# Designing an antibody Fv against a MoaD/ThiS family protein

The target is a MoaD/ThiS family protein from Bacillales.

Target sequence: MVIKVFATFRQIVKGKQVSVEFKDGQTIGQLLQSLIEQFPAFQNELFDEENQLHQHVHVFINGKNIIHGQGLDTILSETDEVALIPPVGGG

Starting Fv, numbered sequentially along each chain: VH: QVQLVQSGAEVKKPGASVKVSCKASGYTLGIDPIHWVRQAPGQGLEWMGWILPEFGMTNYAQKVQGRVTMTADTSTSTAYMDLRSLRSDDTAVYYCARDLELISLDVWGQGTTVTVSS VL: DIVMTQTPLSLSVTPGQPASISCKSSQSLVDPNGNTYLYWYLQKPGQPPQLLIYEVSNRFSGVPDRFSGSGSGTDFTLKISRVEAEDVGIYYCMQDKLNSATFGQGTKVEIK

In silico complex, binder last:
């Protein structure tokens, strides 16, 4: 599964995207855990101390924000496009 | 058919500002960045920065930092580049371009000539 | 910033002969996943730039197979196996590995 990353997240992966281990039918939440295994810095960038997705971190599947659907429980297929955008405004 | 259509040529005096528009058609501006690249007469391509239109998040080249503002209006599918405190060496053709993942800048606008002369 | 250096800056080529353009980056353009953020653009006279090659060696849609890209790490090459009149213009390499992009100086290709 390919995950596109933007802005400060690119500095974590040292590029624009990363391939992460994935099985068809896994959730976006499971994919993000695999990303954290590969890049531990994402733990605190994506999740707060209560293990909830940070409010202003945006996760998109096929151009749609998961907050408008099933959130971290959204089921992925192998052909889905995933994008991670950090909070706007740090500056 | 995906296109980026830019606003027309501008003639400005030193110290003025210019705002160039870039309208997308065939797709809607979203999370994919729009880059701005300029080319002075007889010179190479110079990257100016990008914007993520959905979020208004920007990154500017150091040379234009402090003088440039990039914005976007996703409801009209239009990106904008505003360059202030113009100097004669800002005379250039200004391009917008779509950034599409690992393909990078796959679609370019036709260019907007900005002439700064006293 | 990653500096991109092209050589030569100008080529004068007899039609049907090969051309070769070198591009060197000041830092590796490879990420930990093996993606390499090196691109080639052609700017024909009076036109905006157009994408030729993405990620070192992949021809963009509609680009003739006489164009090929190669290289690794910091050293890259664009080759035109047989230059045609429509290939005249300025060729740029570009990197966009992180949050900024830098272009090489350009290589002007002319027909002799």
């Amino acid at each position: 599964m390919v995950i596109k990353v933007f802005a400060t997240f690119r500095q974590i992966v040292k590029g624009k995207q990363v391939s992460v281990e994935f099985k068809d039918g896994q959730t976006i939440g499971q994919l993000l855990q695999s990303l954290i295994e590969q890049f531990p810095a994402f733990q605190n960038e994506l999740f707060d101390e209560e293990n909830q997705l940070h409010q202003h971190v945006h996760v998109f599947i096929n151009g749609k924000n998961i907050i408008h659907g099933q959130g971290l429980d959204t089921i992925l297929s192998e052909t889905d496009e995933v994008a991670l955008i950090p909070p706007v405004g740090g500056g | 058919q995906v296109q980026l259509v830019q606003s027309g040529a501008e003639v400005k005096k030193p110290g003025a500002s210019v705002k160039v528009s870039c309208k997308a058609s065939g797709y809607t501006l979203g999370i994919d960045p729009i880059h701005w690249v300029r080319q002075a007469p007889g010179q190479g391509l110079e990257w100016m920065g990008w914007i993520l239109p959905e979020f208004g998040m920007t990154n500017y080249a150091q040379k234009v930092q402090g003088r440039v503002t990039m914005t976007a209006d996703t409801s009209t599918s239009t990106a904008y580049m505003d360059l202030r405190s113009l100097r004669s060496d800002d005379t250039a053709v200004y391009y917008c371009a779509r950034d599409l993942e690992l393909i990078s800048l796959d679609v370019w606008g036709q260019g907007t000539t900005v002439t700064v002369s006293s | 910033d990653i500096v991109m250096t092209q050589t030569p800056l100008s080529l004068s080529v007899t039609p049907g002969q090969p051309a070769s353009i070198s591009c060197k980056s000041s830092q590796s353009l490879v990420d930990p996943n093996g993606n390499t953020y090196l691109y080639w653009y052609l700017q024909k006279p009076g036109q905006p730039p157009q994408l030729l090659i993405y990620e070192v060696s992949n021809r963009f849609s509609g680009v003739p197979d006489r164009f090929s890209g190669s290289g690794s790490g910091t050293d890259f090459t664009l080759k035109i196996s047989r230059v045609e009149a429509e290939d005249v213009g300025i060729y740029y390499c570009m990197q966009d590995k992180l949050n900024s992009a830098t272009f090489g100086q350009g290589t002007k290709v002319e027909i002799k």

All structures here are computed, and every binding outcome is a prediction drawn from them, not a measurement.

## CDR-H1 beside target F6 and R10

Q: Predict the direction in which VH P33E shifts affinity for the target.

A: Upward; predicted affinity rises. The proline rests against target F6. Glutamate gives up that contact for a salt bridge with target R10, which probably outweighs the lost packing, both here and between VL D96 and target K16. This design becomes the baseline.

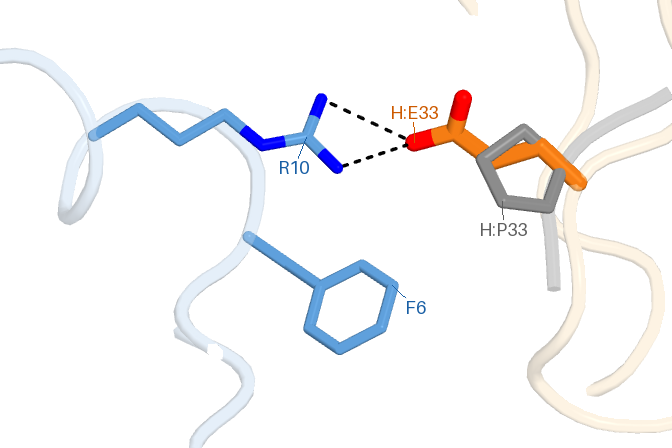
VH P33E beside target F6 and R10, with the old side chain gray, the new one orange and target residues blue. Only one of the repeated predictions is pictured each time, with dashes for its possible hydrogen bonds; the text goes by what most predictions agree on, which may be fewer bonds.

## The VL loops along target K14 to S19

Q: What's the verdict on VH L102N with VL N33D, Y37F and K97E?

A: Unfavourable, with much weaker predicted binding. Lacking a hydroxyl, VL F37 cannot keep the tyrosine's hydrogen bond to the target K16 backbone. VL D33 trades contacts with target Q17 and V18 for a bond to the S19 backbone, and VH N102 only grazes target Q17. VL E97 reverses a charge at the fringe of the interface. No single mutation can be blamed, and the baseline stays.

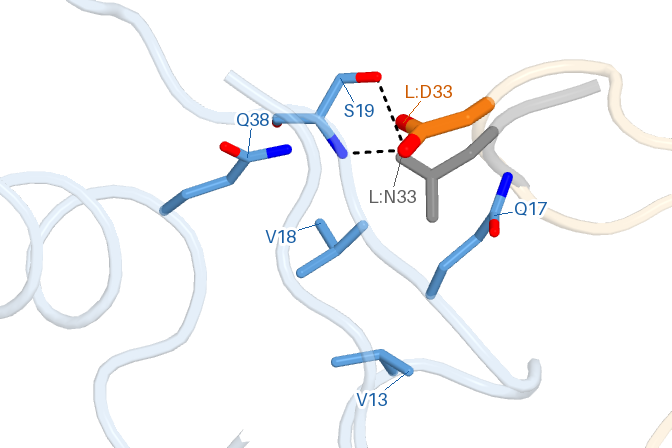
VL N33D with target Q17, V18 and S19.

Q: Tell me what VL D31I, Y37R, D96I and K97V together do to affinity.

A: They lower predicted affinity sharply, and the model finds no reliable pose. In the baseline, all four positions lie near target G15 or K16. Replacing VL D96 removes a salt-bridge partner of that lysine, and VL R37 could bring a like charge close to it. Either may contribute, and the mutations are dropped.

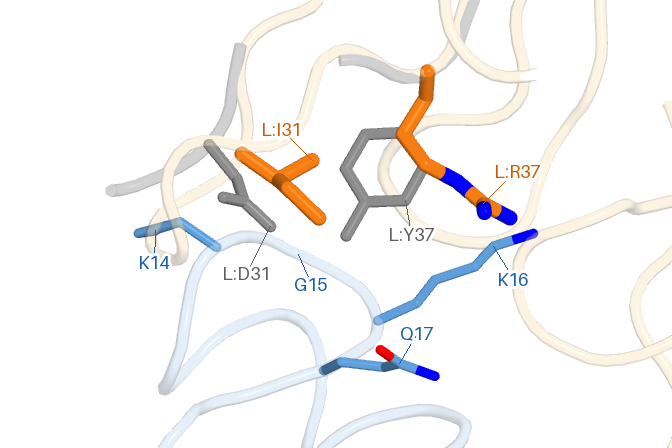
VL Y37R and D31I, laid onto the baseline pose beside target K14 to Q17.

## VH and the patch around target F60

Q: Could you tell me how binding shifts, if at all, with VH I31L and L102Q?

A: It hardly shifts in the prediction. VH L31 lies against target F60 as the isoleucine does, and VH Q102 takes over the leucine's packing on target Q17. Both replacements appear to do the same job as the originals, and neither is carried forward.

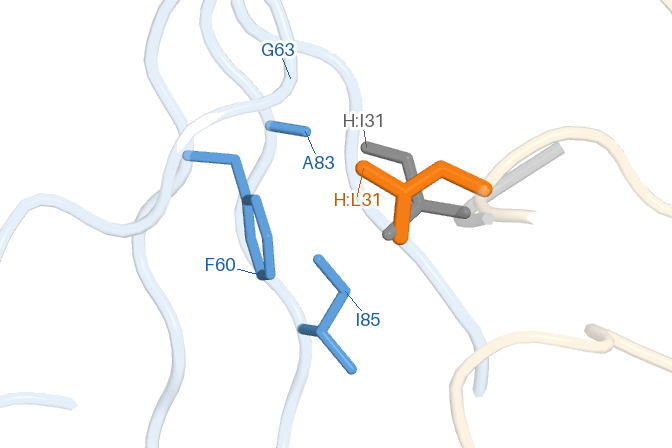
VH I31L with target F60, G63, A83 and I85.

Q: Predict which way affinity moves with VH E33A, L52Y and F55W plus VL P32V.

A: Downward; modelled affinity drops steeply. VH A33 loses the salt bridge to target R10, and VL N99 also loses its hydrogen bond there, although VH Y52 gains one. VH W55 picks up target F6 but leaves H58 and V88, while VL V32 comes away from target K14. Given the benefit of VH P33E, the missing salt bridge is a plausible cause, though larger rings may also disturb the fit. The baseline is unchanged.

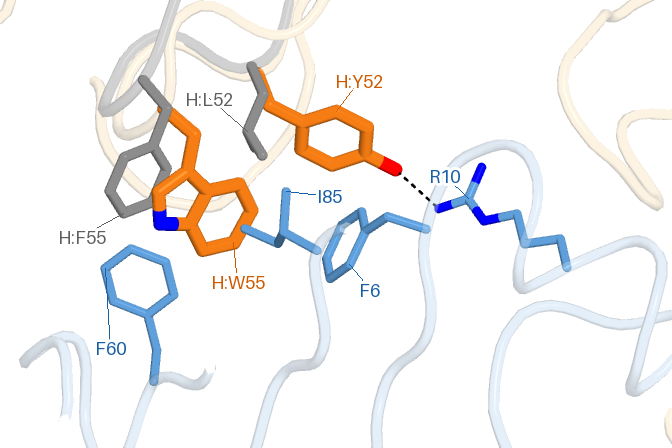
VH F55W and L52Y with target F6, R10, F60 and I85, the old binder laid onto the new pose.

## The asparagines of CDR-L3 and CDR-L1

Q: What's the verdict on VL N99H?

A: Unfavourable: computed binding is far weaker. The asparagine sits against target A7 and hydrogen-bonds to its backbone and to target R10. Histidine loses these contacts and leans on target Q11 instead, suggesting that the ring cannot reproduce the small amide's bonding geometry. VL N99 stays.

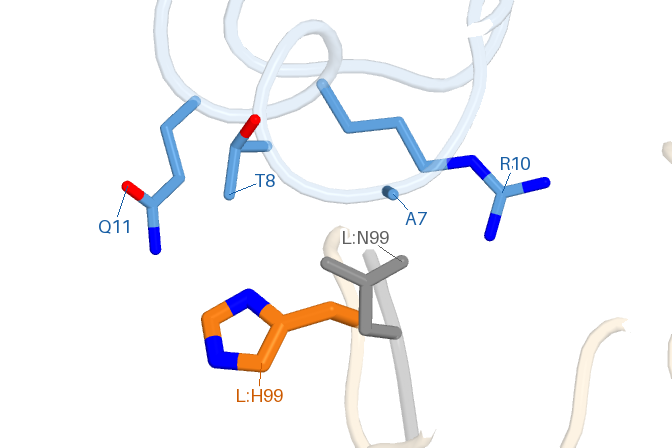
VL N99H with target A7, R10 and Q11.

Q: Tell me what VL N35F does to affinity for the target.

A: It greatly lowers predicted affinity. The asparagine only brushes target Q17, and the mutant cannot be placed on the target with confidence. The contacts do not explain so large a loss. The baseline holds.

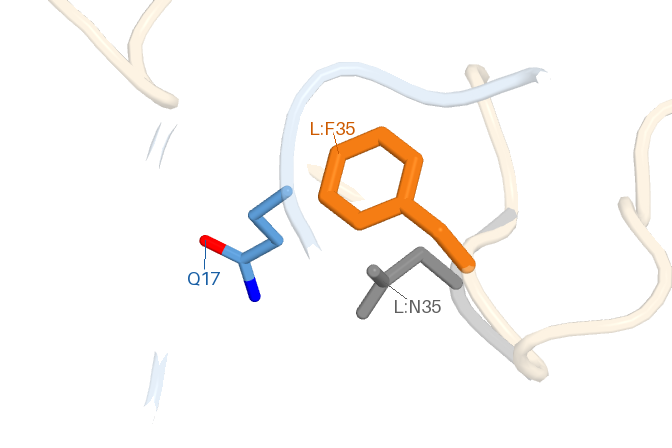
VL N35F beside target Q17.

Q: How does binding shift, if at all, with the VL N99L variant?

A: It shifts downward in the model. Leucine keeps the packing on target A7 and adds Q11, but its side chain cannot hydrogen-bond to the A7 backbone or to R10. Histidine loses the same bonds, so they are probably what makes asparagine useful here. The mutation is set aside.

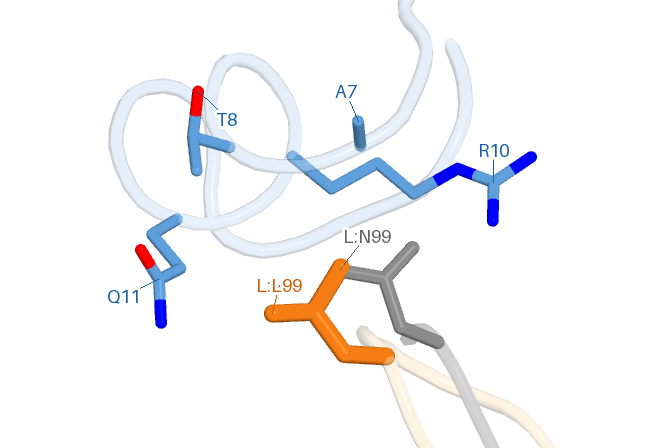
VL N99L with target A7, R10 and Q11.

Q: Predict the direction in which VL N33T shifts affinity.

A: Neither direction; expected affinity is about the same. Threonine preserves the contact with target V18 but loses the hydrogen bond to the target Q17 backbone, so that bond seems dispensable. The baseline keeps its asparagine.

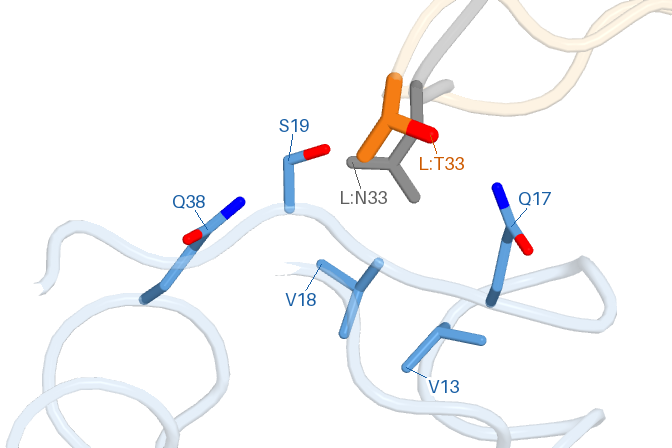
VL N33T with target Q17, V18 and S19.

Q: What's the verdict on VL N35Q?

A: Neutral. Predicted binding is essentially unchanged. The longer amide turns a glancing touch on target Q17 into packing. Elsewhere, VH W50 meets target A7 and VH E101 leaves target K16. These changes may be minor or may cancel, and the baseline stands.

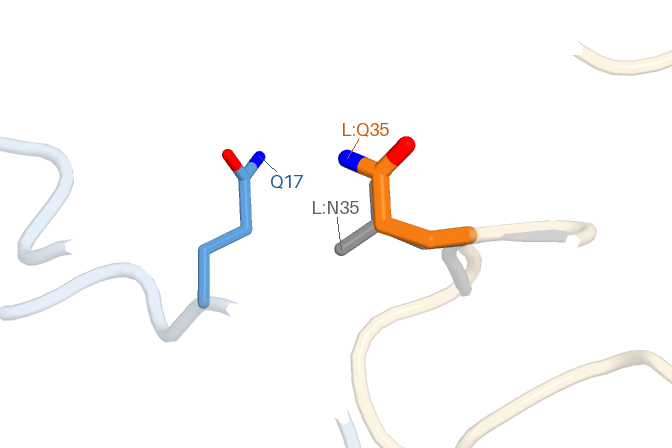
VL N35Q beside target Q17.

## CDR-L1 and CDR-H3 around target Q17

Q: Tell me what VH L29F and L102R with VL D31S and N35F do to affinity.

A: They raise predicted affinity. VL F35 packs against target Q17, and VL Y37 gains a hydrogen bond to it, while VH R102 largely withdraws from it. VL S31 touches target G15 more lightly than the aspartate does, and VH 29 makes no lasting target contact before or after.

VL N35F alone is strongly unfavourable in the model, so its effect appears to depend on context. Perhaps the other mutations make room for the ring, but none can be credited individually. All four enter the baseline.

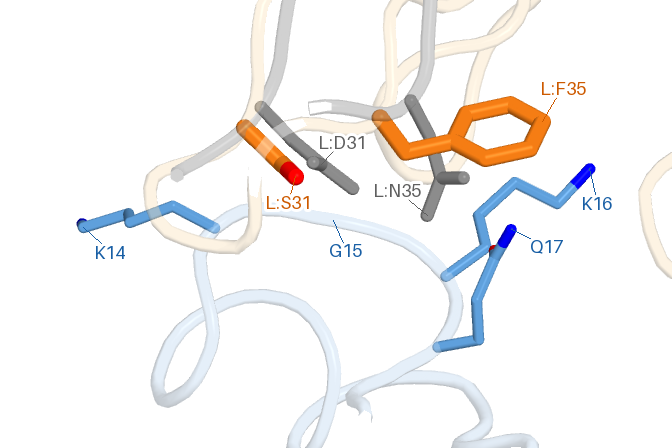
VL D31S and N35F with target K14 to Q17.

Q: Could you tell me how binding shifts, if at all, with VL Y37I?

A: It shifts far downward in the prediction. Tyrosine lies across target G15, K16 and Q17, hydrogen-bonding to the K16 backbone and to Q17. Isoleucine keeps none of this, presumably for want of both reach and a hydroxyl. New contacts elsewhere, including a salt bridge from VH E33 to target K16, do not compensate. VL Y37 stays.

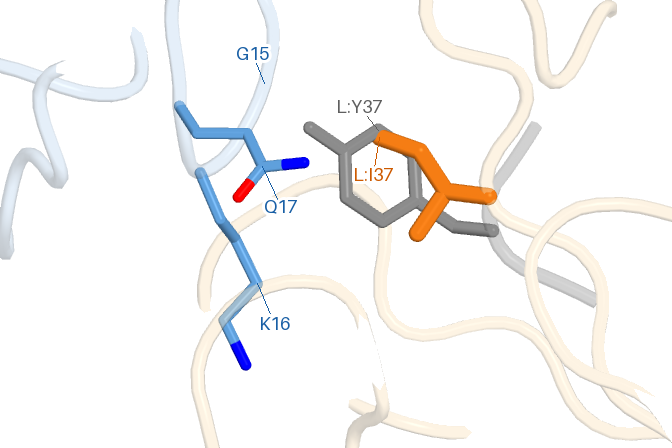
VL Y37I with target G15, K16 and Q17.

Q: Predict which way affinity moves with VH E33P, E101Y and R102Y plus VL S31D.

A: Downward; computed affinity falls a long way, and no dependable pose emerges. VH 33 and VL 31 return to their starting residues, which removes the acid paired with target R10 and again combines VL D31 with F35. Either reversion could matter, as could the new CDR-H3 tyrosines. The baseline is retained.

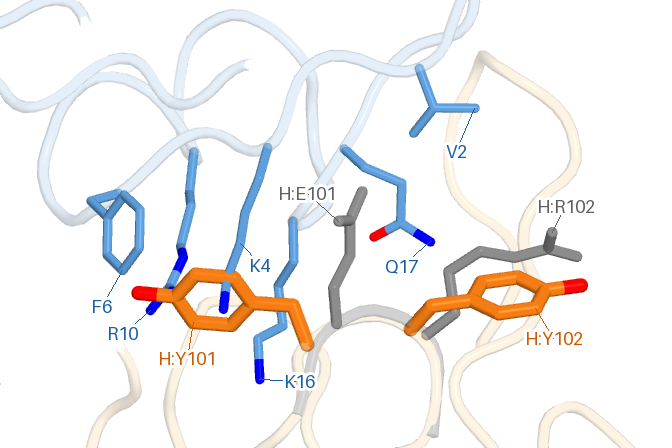
VH E101Y and R102Y, laid onto the baseline pose with target V2, K4, K16 and Q17.

## CDR-H2 and CDR-H3 near the ends of the target chain

Q: What's the verdict on VH M57K?

A: Unfavourable, with weaker predicted binding. Methionine nestles against target A7, P86 and V88, whereas lysine merely skims A7. A charged tip probably suits this nonpolar surface poorly, and methionine remains.

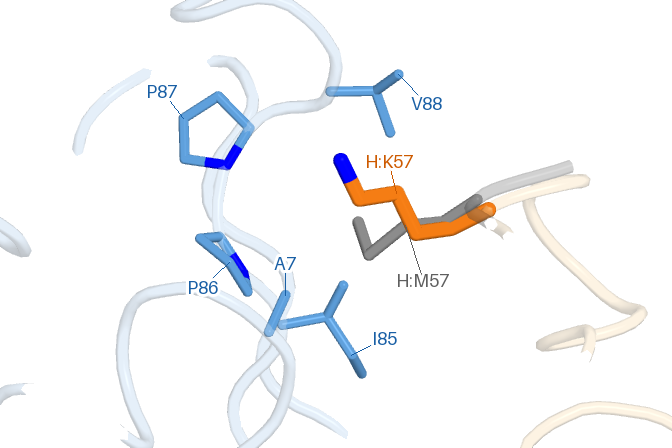
VH M57K with target A7, P86 and V88.

Q: Tell me what VH L100S and E101F do to affinity.

A: They raise modelled affinity. VH E101 contacts target K4 but sits near the like charge of target E81. Phenylalanine removes that pairing and packs against target V2, K4 and E81. VH S100 just reaches target K4, where the leucine has no steady contact. Meanwhile, VL N33 and F35 gain packing on target S19. Less repulsion and broader packing at VH 101 are a likely explanation, though the two mutations are not tested separately. Both are kept.

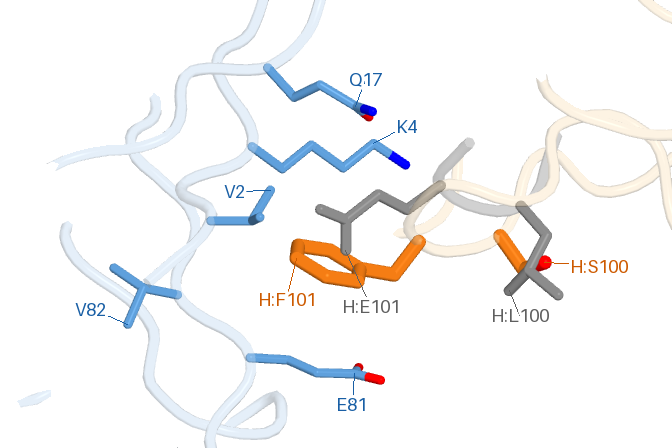
VH E101F and L100S with target V2, K4 and E81.

## The whole interface

The best design overall carries VH L29F, P33E, L100S, E101F and L102R with VL D31S and N35F. Its interface is modelled with confidence, and it is predicted to bind far better than the starting Fv.

Final sequence: VH: QVQLVQSGAEVKKPGASVKVSCKASGYTFGIDEIHWVRQAPGQGLEWMGWILPEFGMTNYAQKVQGRVTMTADTSTSTAYMDLRSLRSDDTAVYYCARDSFRISLDVWGQGTTVTVSS VL: DIVMTQTPLSLSVTPGQPASISCKSSQSLVSPNGFTYLYWYLQKPGQPPQLLIYEVSNRFSGVPDRFSGSGSGTDFTLKISRVEAEDVGIYYCMQDKLNSATFGQGTKVEIK

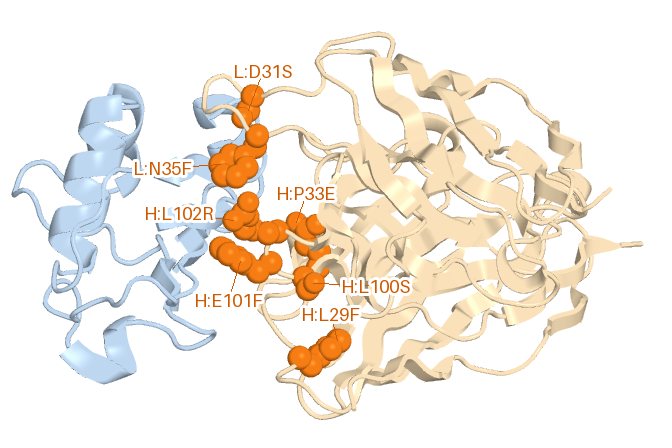
The final complex, with the target pale blue, the binder pale orange and side chains that differ from the start as orange spheres.

## What this target wants from a binder

The predictions favour acids facing the target's basic residues: VH E33 for target R10, VH D99 for target K4 and K16, and VL D96 for target K16. They also favour side chains that combine packing with hydrogen bonds to the target backbone, namely tyrosine at VL 37 and asparagine at VL 99.

Nonpolar side chains carry much of the remaining interface. VH I31, L52 and F55 cover the patch formed by target F6, F60 and I85, and VH M57 meets target P86 and V88. Phenylalanine suits VH 101 and VL 35, at least alongside the mutations that accompany each. VH 31, VH 102 and VL 33 tolerate some variation.

The models argue against removing the acid at VH 33, shortening VL Y37, replacing the amide at VL 99, putting lysine at VH 57 or introducing VL F35 on its own. An acid close to target E81 is probably also best avoided.